# Side-chain recognition between a minibinder and an ArsR/SmtB regulator

The target is a metalloregulator of the ArsR/SmtB family of transcription factors, from Bacillales.

Target sequence: MSDIEQLSEVCKLLGDKMRLTILSLLKERELCVYELVELLQTSQPNVSQHMRKLKAGGLVKETKKSQWVFYSLNMEDKPFLNEFFQYLPSQKEKVDAISCKDLNCCD

Starting minibinder sequence: SIESLALLVEMAAQYLLDKLSKGRVVENDAEADVDNDEYISIDGIRGVAEALSAVVNLAASRMKPETVRELRRRISEIQRRAQ

This is the structural model for those sequences.
């Protein structure tokens, strides 16, 4: 039942097109908020609101690198999500097209 | 495991069907409140259903045929009702 309750909460988070898109992008690599804004073509406040929900739900984590905050998938407690993400359609071309130089988020 | 994947898809589909059945749907993303989990946009439902369909199609050969048929049935129902 704990697994079902956890899955139910995850399904609520996945039941939003923007959040599902964010997760599919993070599947490719960690991204900063400015990269997500560019890729999603939405406002920074909108992205930040979604990231807050995903972080509170344990699906993403923040890592501070120098002055930048990067987001990545959090798979520690939810191994069943690894298979789900493996089957999500690839976003690699979109992610590879973004220029880290212009956003100054590249290491 | 493939069984965990099938369960996730089934529960996500049921979540969307429940929203549709209870009328917890708004017309577009601008009407959906990010902080209010009671409501989901119709466009959001379409997007999630599309993703679930893609997952089932890619994983179908690893699932029992009856499981694939049931998951596809649920996803098709969501898509029909989100018209």
């Amino acid at each position: 039942m704990s697994d079902i309750e956890q899955l139910s909460e995850v399904c609520k988070l996945l039941g939003d097109k923007m959040r599902l898109t964010i997760l599919s992008l993070l599947k490719e690599r960690e991204l900063c908020v400015y990269e997500l804004v560019e890729l999603l073509q939405t406002s920074q406040p909108n992205v930040s609101q979604h990231m807050r929900k995903l972080k509170a739900g344990g699906l993403v984590k923040e890592t501070k690198k120098s002055q930048w905050v990067f987001y990545s998938l959090n798979m520690e407690d939810k191994p069943f999500l690894n298979e789900f993400f493996q089957y999500l359609p690839s976003q690699k071309e979109k992610v590879d097209a973004i220029s880290c130089k212009d956003l100054n988020c590249c290491d | 495991s493939i069984e965990s994947l099938a369960l996730l898809v089934e529960m996500a589909a049921q979540y969307l069907l429940d929203k549709l059945s209870k009328g917890r749907v708004v017309e577009n993303d601008a009407e959906a409140d990010v902080d209010n989990d009671e409501y989901i946009s119709i466009d959001g439902i379409r997007g999630v259903a599309e993703a679930l369909s893609a997952v089932v199609n890619l994983a179908a050969s690893r699932m029992k045929p009856e499981t694939v048929r049931e998951l596809r049935r649920r996803i098709s129902e969501i898509q029909r009702r989100a018209q």

Every structure and every change in binding described here is predicted by computation rather than measured.

## 1. V55Y

V55, in the binder's second helix, rests against the target's F84 and Y87. The V55Y variant's predicted affinity is lower than that of the starting design, which is retained. No reliable bound arrangement emerges, so it is only an inference that tyrosine is too large to fit beside these aromatic rings.

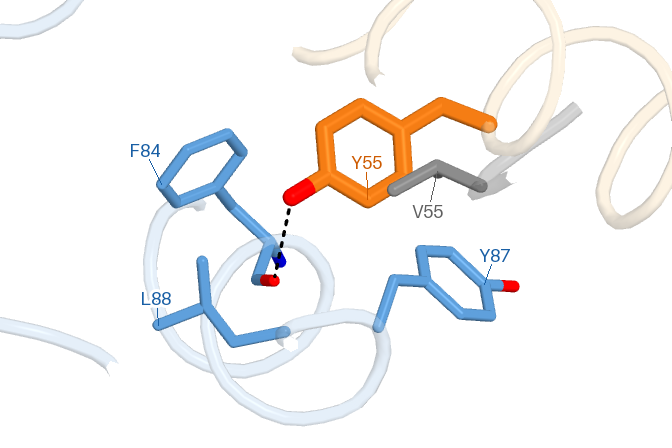
V55Y, with the old side chain in gray, the new one in orange and the target's F84, Y87 and L88 in blue. The close-ups each come from a single predicted structure, whose polar contacts are dashed; the text counts only contacts that most of the models share.

## 2. A54I

The neighboring binder residue, A54, only grazes the target's P89. Here is what A54I does to this binder: it greatly raises predicted affinity. Isoleucine lies against the target's loop residues L88 and P89, probably burying nonpolar surface that alanine cannot reach. The binder's first helix also gains contacts, with S4, L8 and V9 meeting the target's F80, L14 and F84, respectively. A54I is carried forward.

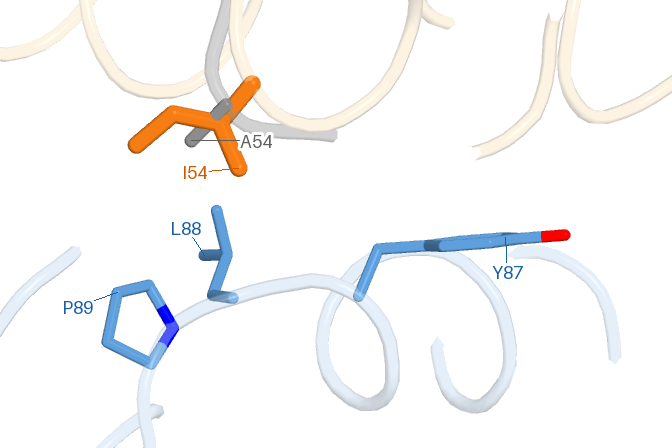
A54I beside the target's Y87, L88 and P89.

## 3. V55I

The binder's V55 now touches the target's L88 as well as F84 and Y87. Following V55I, the complex is predicted to be far less stable than with the best design so far, and valine stays. The variant cannot be placed on the target with confidence. Isoleucine adds just one carbon, which suggests that this site has little room to spare.

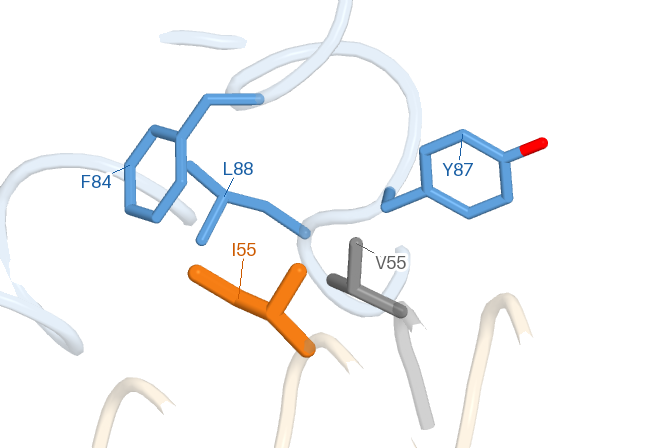
V55I with the target's F84, Y87 and L88.

## 4. I54F

I54, in the binder's second helix, covers the target's L88 and P89. The I54F variant's computed affinity is much lower than that of the best design so far, so isoleucine remains. No dependable model of the complex is available to explain this. A rigid phenyl ring may follow the loop's surface less well than a branched aliphatic chain.

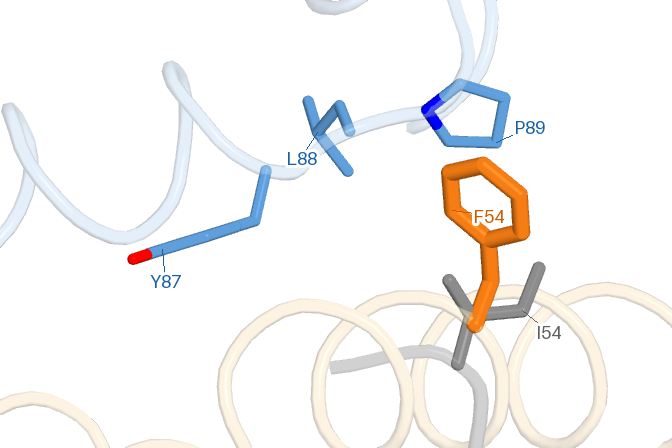
I54F near the target's Y87, L88 and P89.

## 5. V9R

V9, in the binder's first helix, leans on the target's F84. Here is what V9R does: it sharply lowers predicted affinity, and the mutation is dropped. The binder's position becomes uncertain. A plausible cause is the cost of bringing a long, charged side chain into the nonpolar cluster around that phenylalanine.

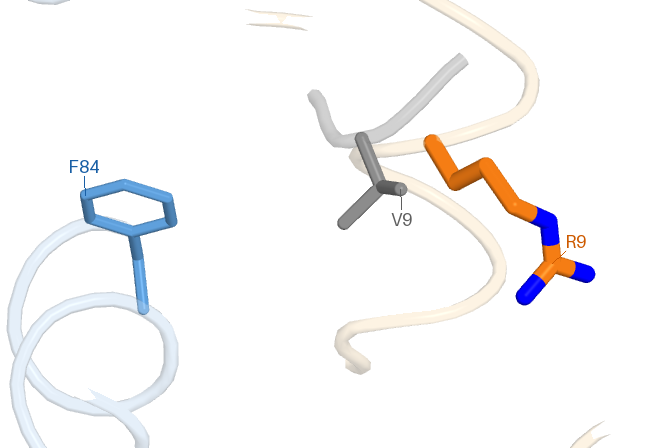
V9R and the target's F84.

## 6. A51V

The binder's A51, in the second helix, sets its methyl group against the target's L88. Following A51V, the modelled complex is less stable, and alanine is kept. Valine contacts the target's L20 and P89 instead. In the binder's first helix, M11 gains the target's C11, but S4 loses the target's F80, and L8 loses the target's L7 and F80. The added bulk seems to shift how the binder sits.

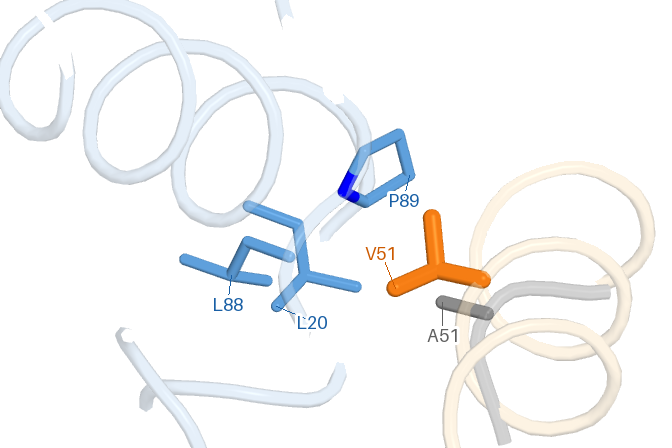
A51V among the target's L20, L88 and P89.

## 7. L58A

Farther along the binder's second helix, L58 lies against the target's Y87. The L58A variant's predicted affinity is higher than that of the best design so far, and the mutation joins A54I. Alanine still touches the same tyrosine, so the contacts do not explain the gain. Its strong preference for helices may contribute.

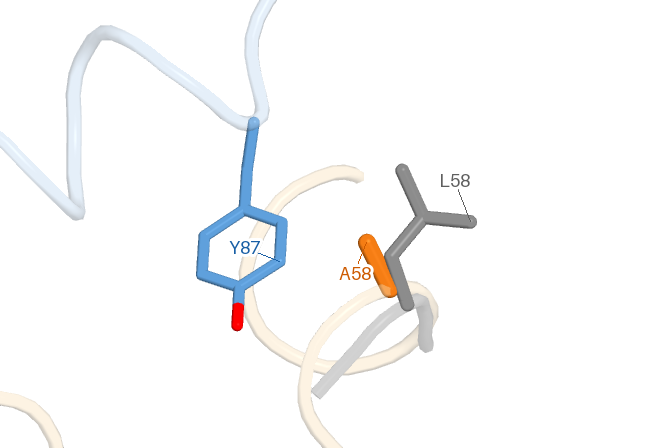
L58A next to the target's Y87.

## 8. L8I

L8, in the binder's first helix, nestles among the target's L7, L14, F80, L81 and F84. Here is what L8I does to this design: it lowers expected affinity, so leucine stays. On the target, isoleucine keeps L7, L14 and F80 and adds C11, but loses L81 and F84. Branching closer to the backbone probably keeps it from filling the pocket as leucine does, despite their equal size.

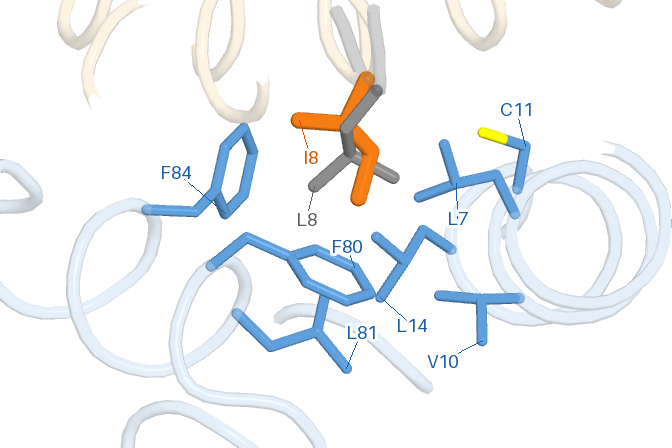
L8I surrounded by target residues including L7, C11, L14, F80, L81 and F84.

## 9. A59Y

The binder's A59, in the second helix, touches the target's Y87. Following A59Y, the complex is predicted to be much less stable, and the mutation is set aside. No convincing bound structure is obtained. The helix may approach the target too closely here to admit an aromatic ring.

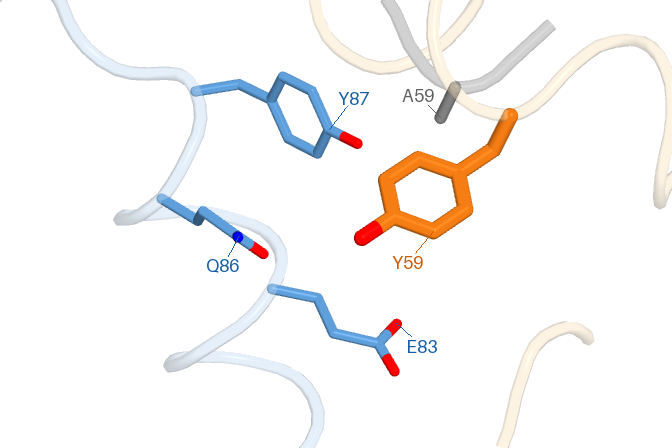
A59Y with the target's E83, Q86 and Y87.

## 10. V48D

V48, earlier in the binder's second helix, sits against the target's loop residues G15 and D16 and the nearby L20. The V48D variant's predicted affinity falls far below that of the best design so far, and valine is retained. The binding geometry is unresolved, but aspartate would be costly to remove from water and could be repelled by the target's D16.

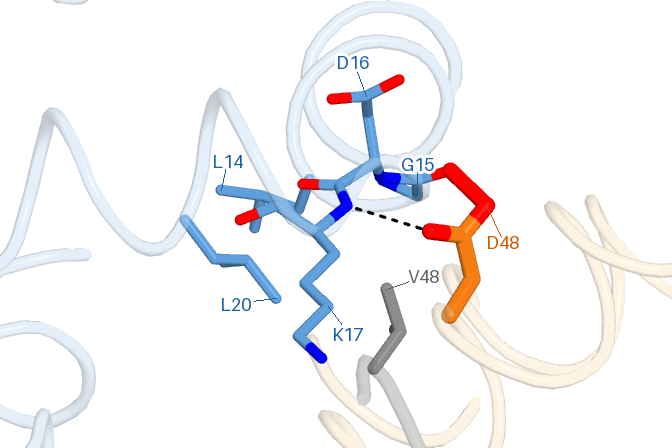
V48D beside the target's L14, G15, D16, K17 and L20.

## 11. G44S

Near the start of the binder's second helix, G44 makes only glancing contact with the target's K17. Here is what G44S does: it raises predicted affinity substantially. Serine rests against the target's D16 and forms a hydrogen bond to the backbone of its K17, while the binder's A51 regains contact with the target's L88. The small hydroxyl group likely anchors this end of the helix, and replacing glycine may also steady it. G44S is carried forward with A54I and L58A.

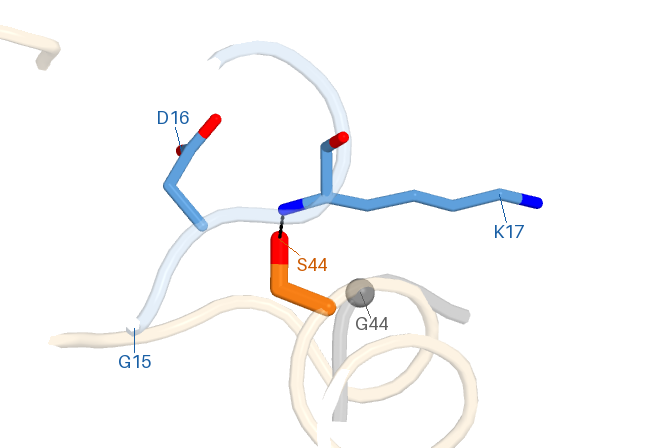
G44S alongside the target's G15, D16 and K17.

## 12. I54W

The binder's I54 still lies over the target's L88 and P89. Following I54W, the modelled complex is about as stable as before, and isoleucine is kept. Tryptophan preserves these contacts and adds a hydrogen bond to the backbone of the target's Y87, while the binder's A51 loses the target's L88. Gain and loss may cancel. Size alone therefore cannot explain the I54F result, and the indole hydrogen bond, unavailable to phenylalanine, may compensate for an awkward ring.

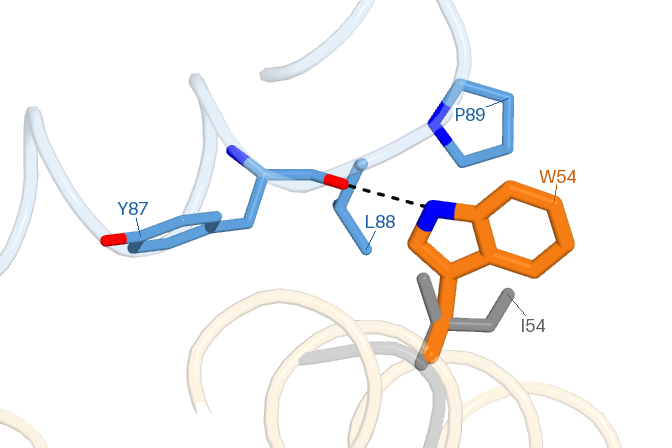
I54W with the target's Y87, L88 and P89.

## 13. S44K

The binder's S44 touches the target's D16 and hydrogen-bonds to the backbone of its K17. The S44K variant's computed affinity is far lower than that of the best design so far, so serine stays. The variant has no trustworthy placement of its own. Lysine presumably cannot reproduce the short hydrogen bond, and it may bring unwelcome bulk and positive charge near the target's K17.

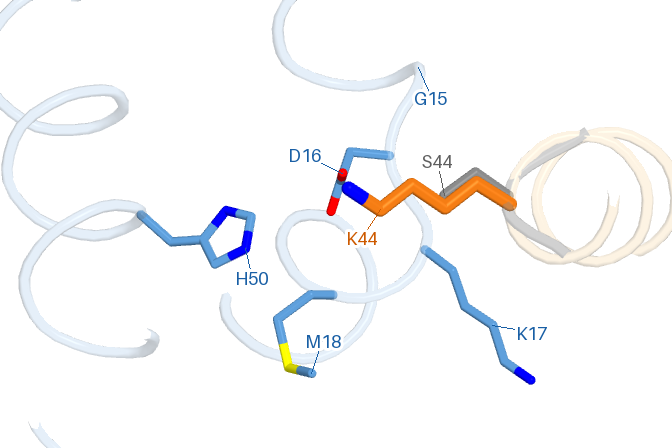
S44K, laid onto the earlier design's pose, with the target's G15, D16, K17, M18 and H50.

## 14. V55I

In a binder that now also carries L58A and G44S, V55 contacts the target's F84, Y87 and L88. Here is what V55I does in this setting: it lowers predicted affinity, though less severely than in design 3. Isoleucine keeps the same partners, but the binder's S4 and L8 lose the target's F80, and its V9 lets go of the target's F84. The extra carbon may act as a wedge that loosens the first helix. Valine is retained.

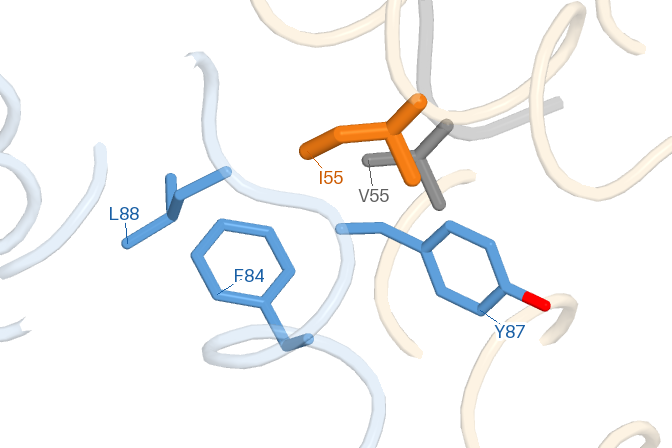
V55I against the target's F84, Y87 and L88.

## 15. R62K

R62, in the binder's second helix, forms a salt bridge with the target's E83 and a hydrogen bond to its Y87. Following R62K, the complex is predicted to be about equally stable, and arginine remains. Lysine keeps the hydrogen bond without the salt bridge. That ion pair apparently contributes little, as is common where water competes for the charges.

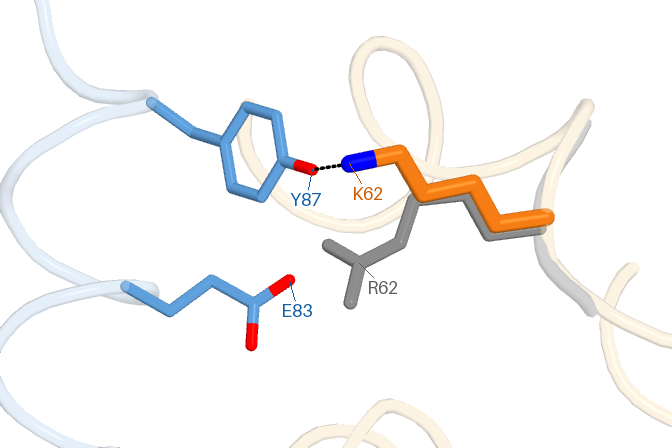
R62K near the target's E83 and Y87.

## 16. L5W

L5, early in the binder's first helix, rests on the target's F84 and Y87. The L5W variant's expected affinity is much lower than that of the best design so far, and the mutation is discarded. On the target, tryptophan keeps Y87, reaches F80 and E83 and hydrogen-bonds to the latter, but leaves F84. Elsewhere, the binder's V34 settles against the target's K53, and the binder's A51 loses the target's L88. The new contacts seem a poor exchange for leucine's fit against the phenylalanine.

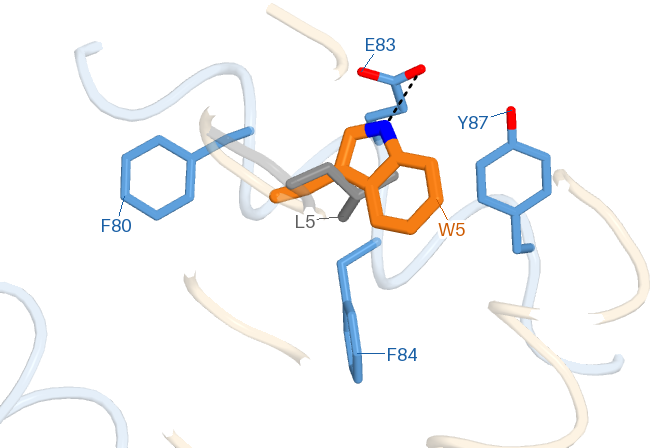
L5W among the target's F80, E83, F84 and Y87.

## 17. A58M

The binder's A58 touches the target's Y87 from the second helix. Here is what A58M does: it leaves predicted affinity essentially unchanged, and alanine is kept. Methionine contacts the same tyrosine. Since a long, flexible chain is tolerated, leucine's disadvantage here may come from its branched shape more than its size.

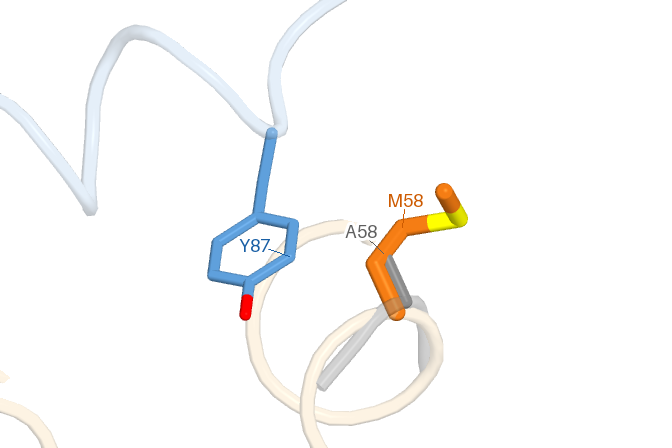
A58M and the target's Y87.

## 18. A51L

A51, in the binder's second helix, lies against the target's L88. Following A51L, the computed complex is far less stable, so alanine stays. Like valine, leucine meets the target's L20 and P89 instead. The binder's I54 and V55 lose the target's L88, and the binder's V9 loses the target's F84. A new backbone hydrogen bond from binder S1 to target E83, and packing of binder V34 against target K53, do not compensate. A larger residue here probably props its neighbors away from the target.

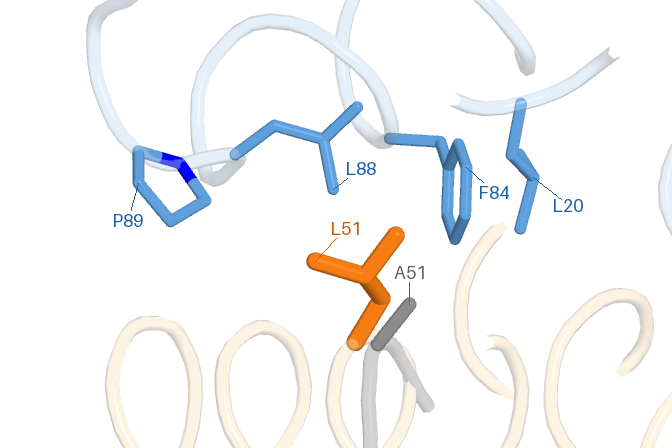
A51L with the target's L20, F84, L88 and P89.

## 19. L8P

The binder's L8 occupies the pocket lined by the target's L14, F80, L81 and F84. The L8P variant's predicted affinity is far below that of the best design so far, and leucine is retained. Proline touches only the target's L7 and F80, while the binder's S4 and A51 lose the target's F80 and L88, respectively. Short and lacking a backbone NH, proline likely both underfills the pocket and distorts the first helix.

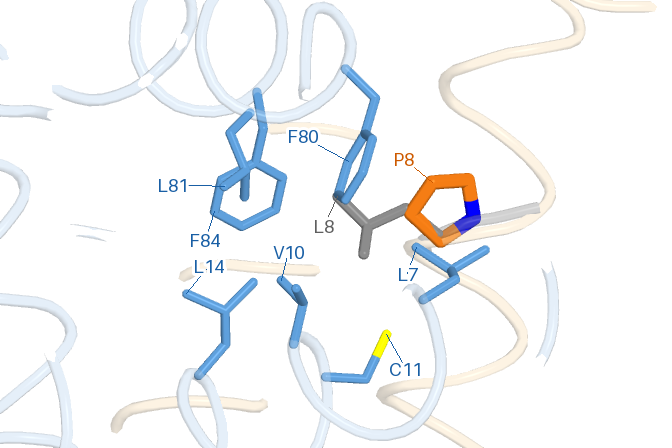
L8P amid target residues including L7, L14, F80, L81 and F84.

## The resulting design and the target's preferences

The best design overall is design 11, which combines A54I, L58A and G44S and is predicted to bind far better than the starting minibinder.

Final sequence: SIESLALLVEMAAQYLLDKLSKGRVVENDAEADVDNDEYISIDSIRGVAEALSIVVNAAASRMKPETVRELRRRISEIQRRAQ

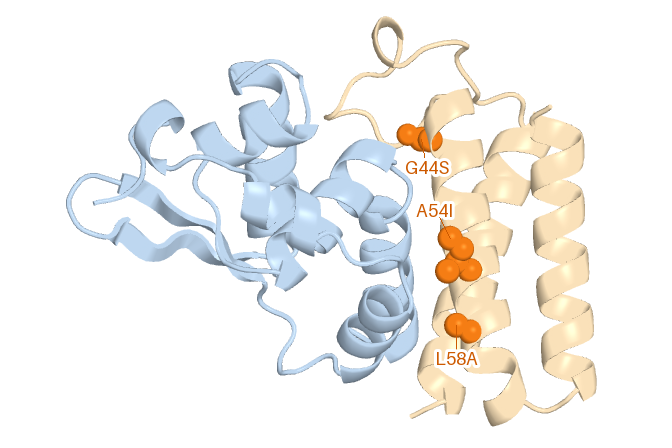
The whole final complex, with the target in pale blue, the binder in pale orange and the side chains that differ from the start as orange spheres.

The predictions favor a closely fitted nonpolar face over the target's L14, F80, L81, F84, Y87, L88 and P89. On the binder's first helix, this means leucine at positions 5 and 8 and valine at 9. On the second, it means valine at 55, alanine at 51 and 59, and isoleucine at 54, where tryptophan does about as well. Alanine and methionine serve similarly at 58.

Against the target's G15 to L20 segment, the predictions favor nonpolar valine at binder position 48 and, at 44, a small serine that hydrogen-bonds to the target's backbone. At binder position 62, either arginine or lysine supplies a hydrogen bond to the target's Y87. The modelled salt bridges from the binder's D37 and D43 to the target's K53 and K17 persist, but no mutation tests their worth.

The predictions disfavor extra bulk at binder positions 5, 51, 55 and 59, phenylalanine at 54, leucine at 58, isoleucine or proline at 8, and the charged residues tried at 9, 44 and 48. They favor added contact with this target where it leaves the packing of both helices intact.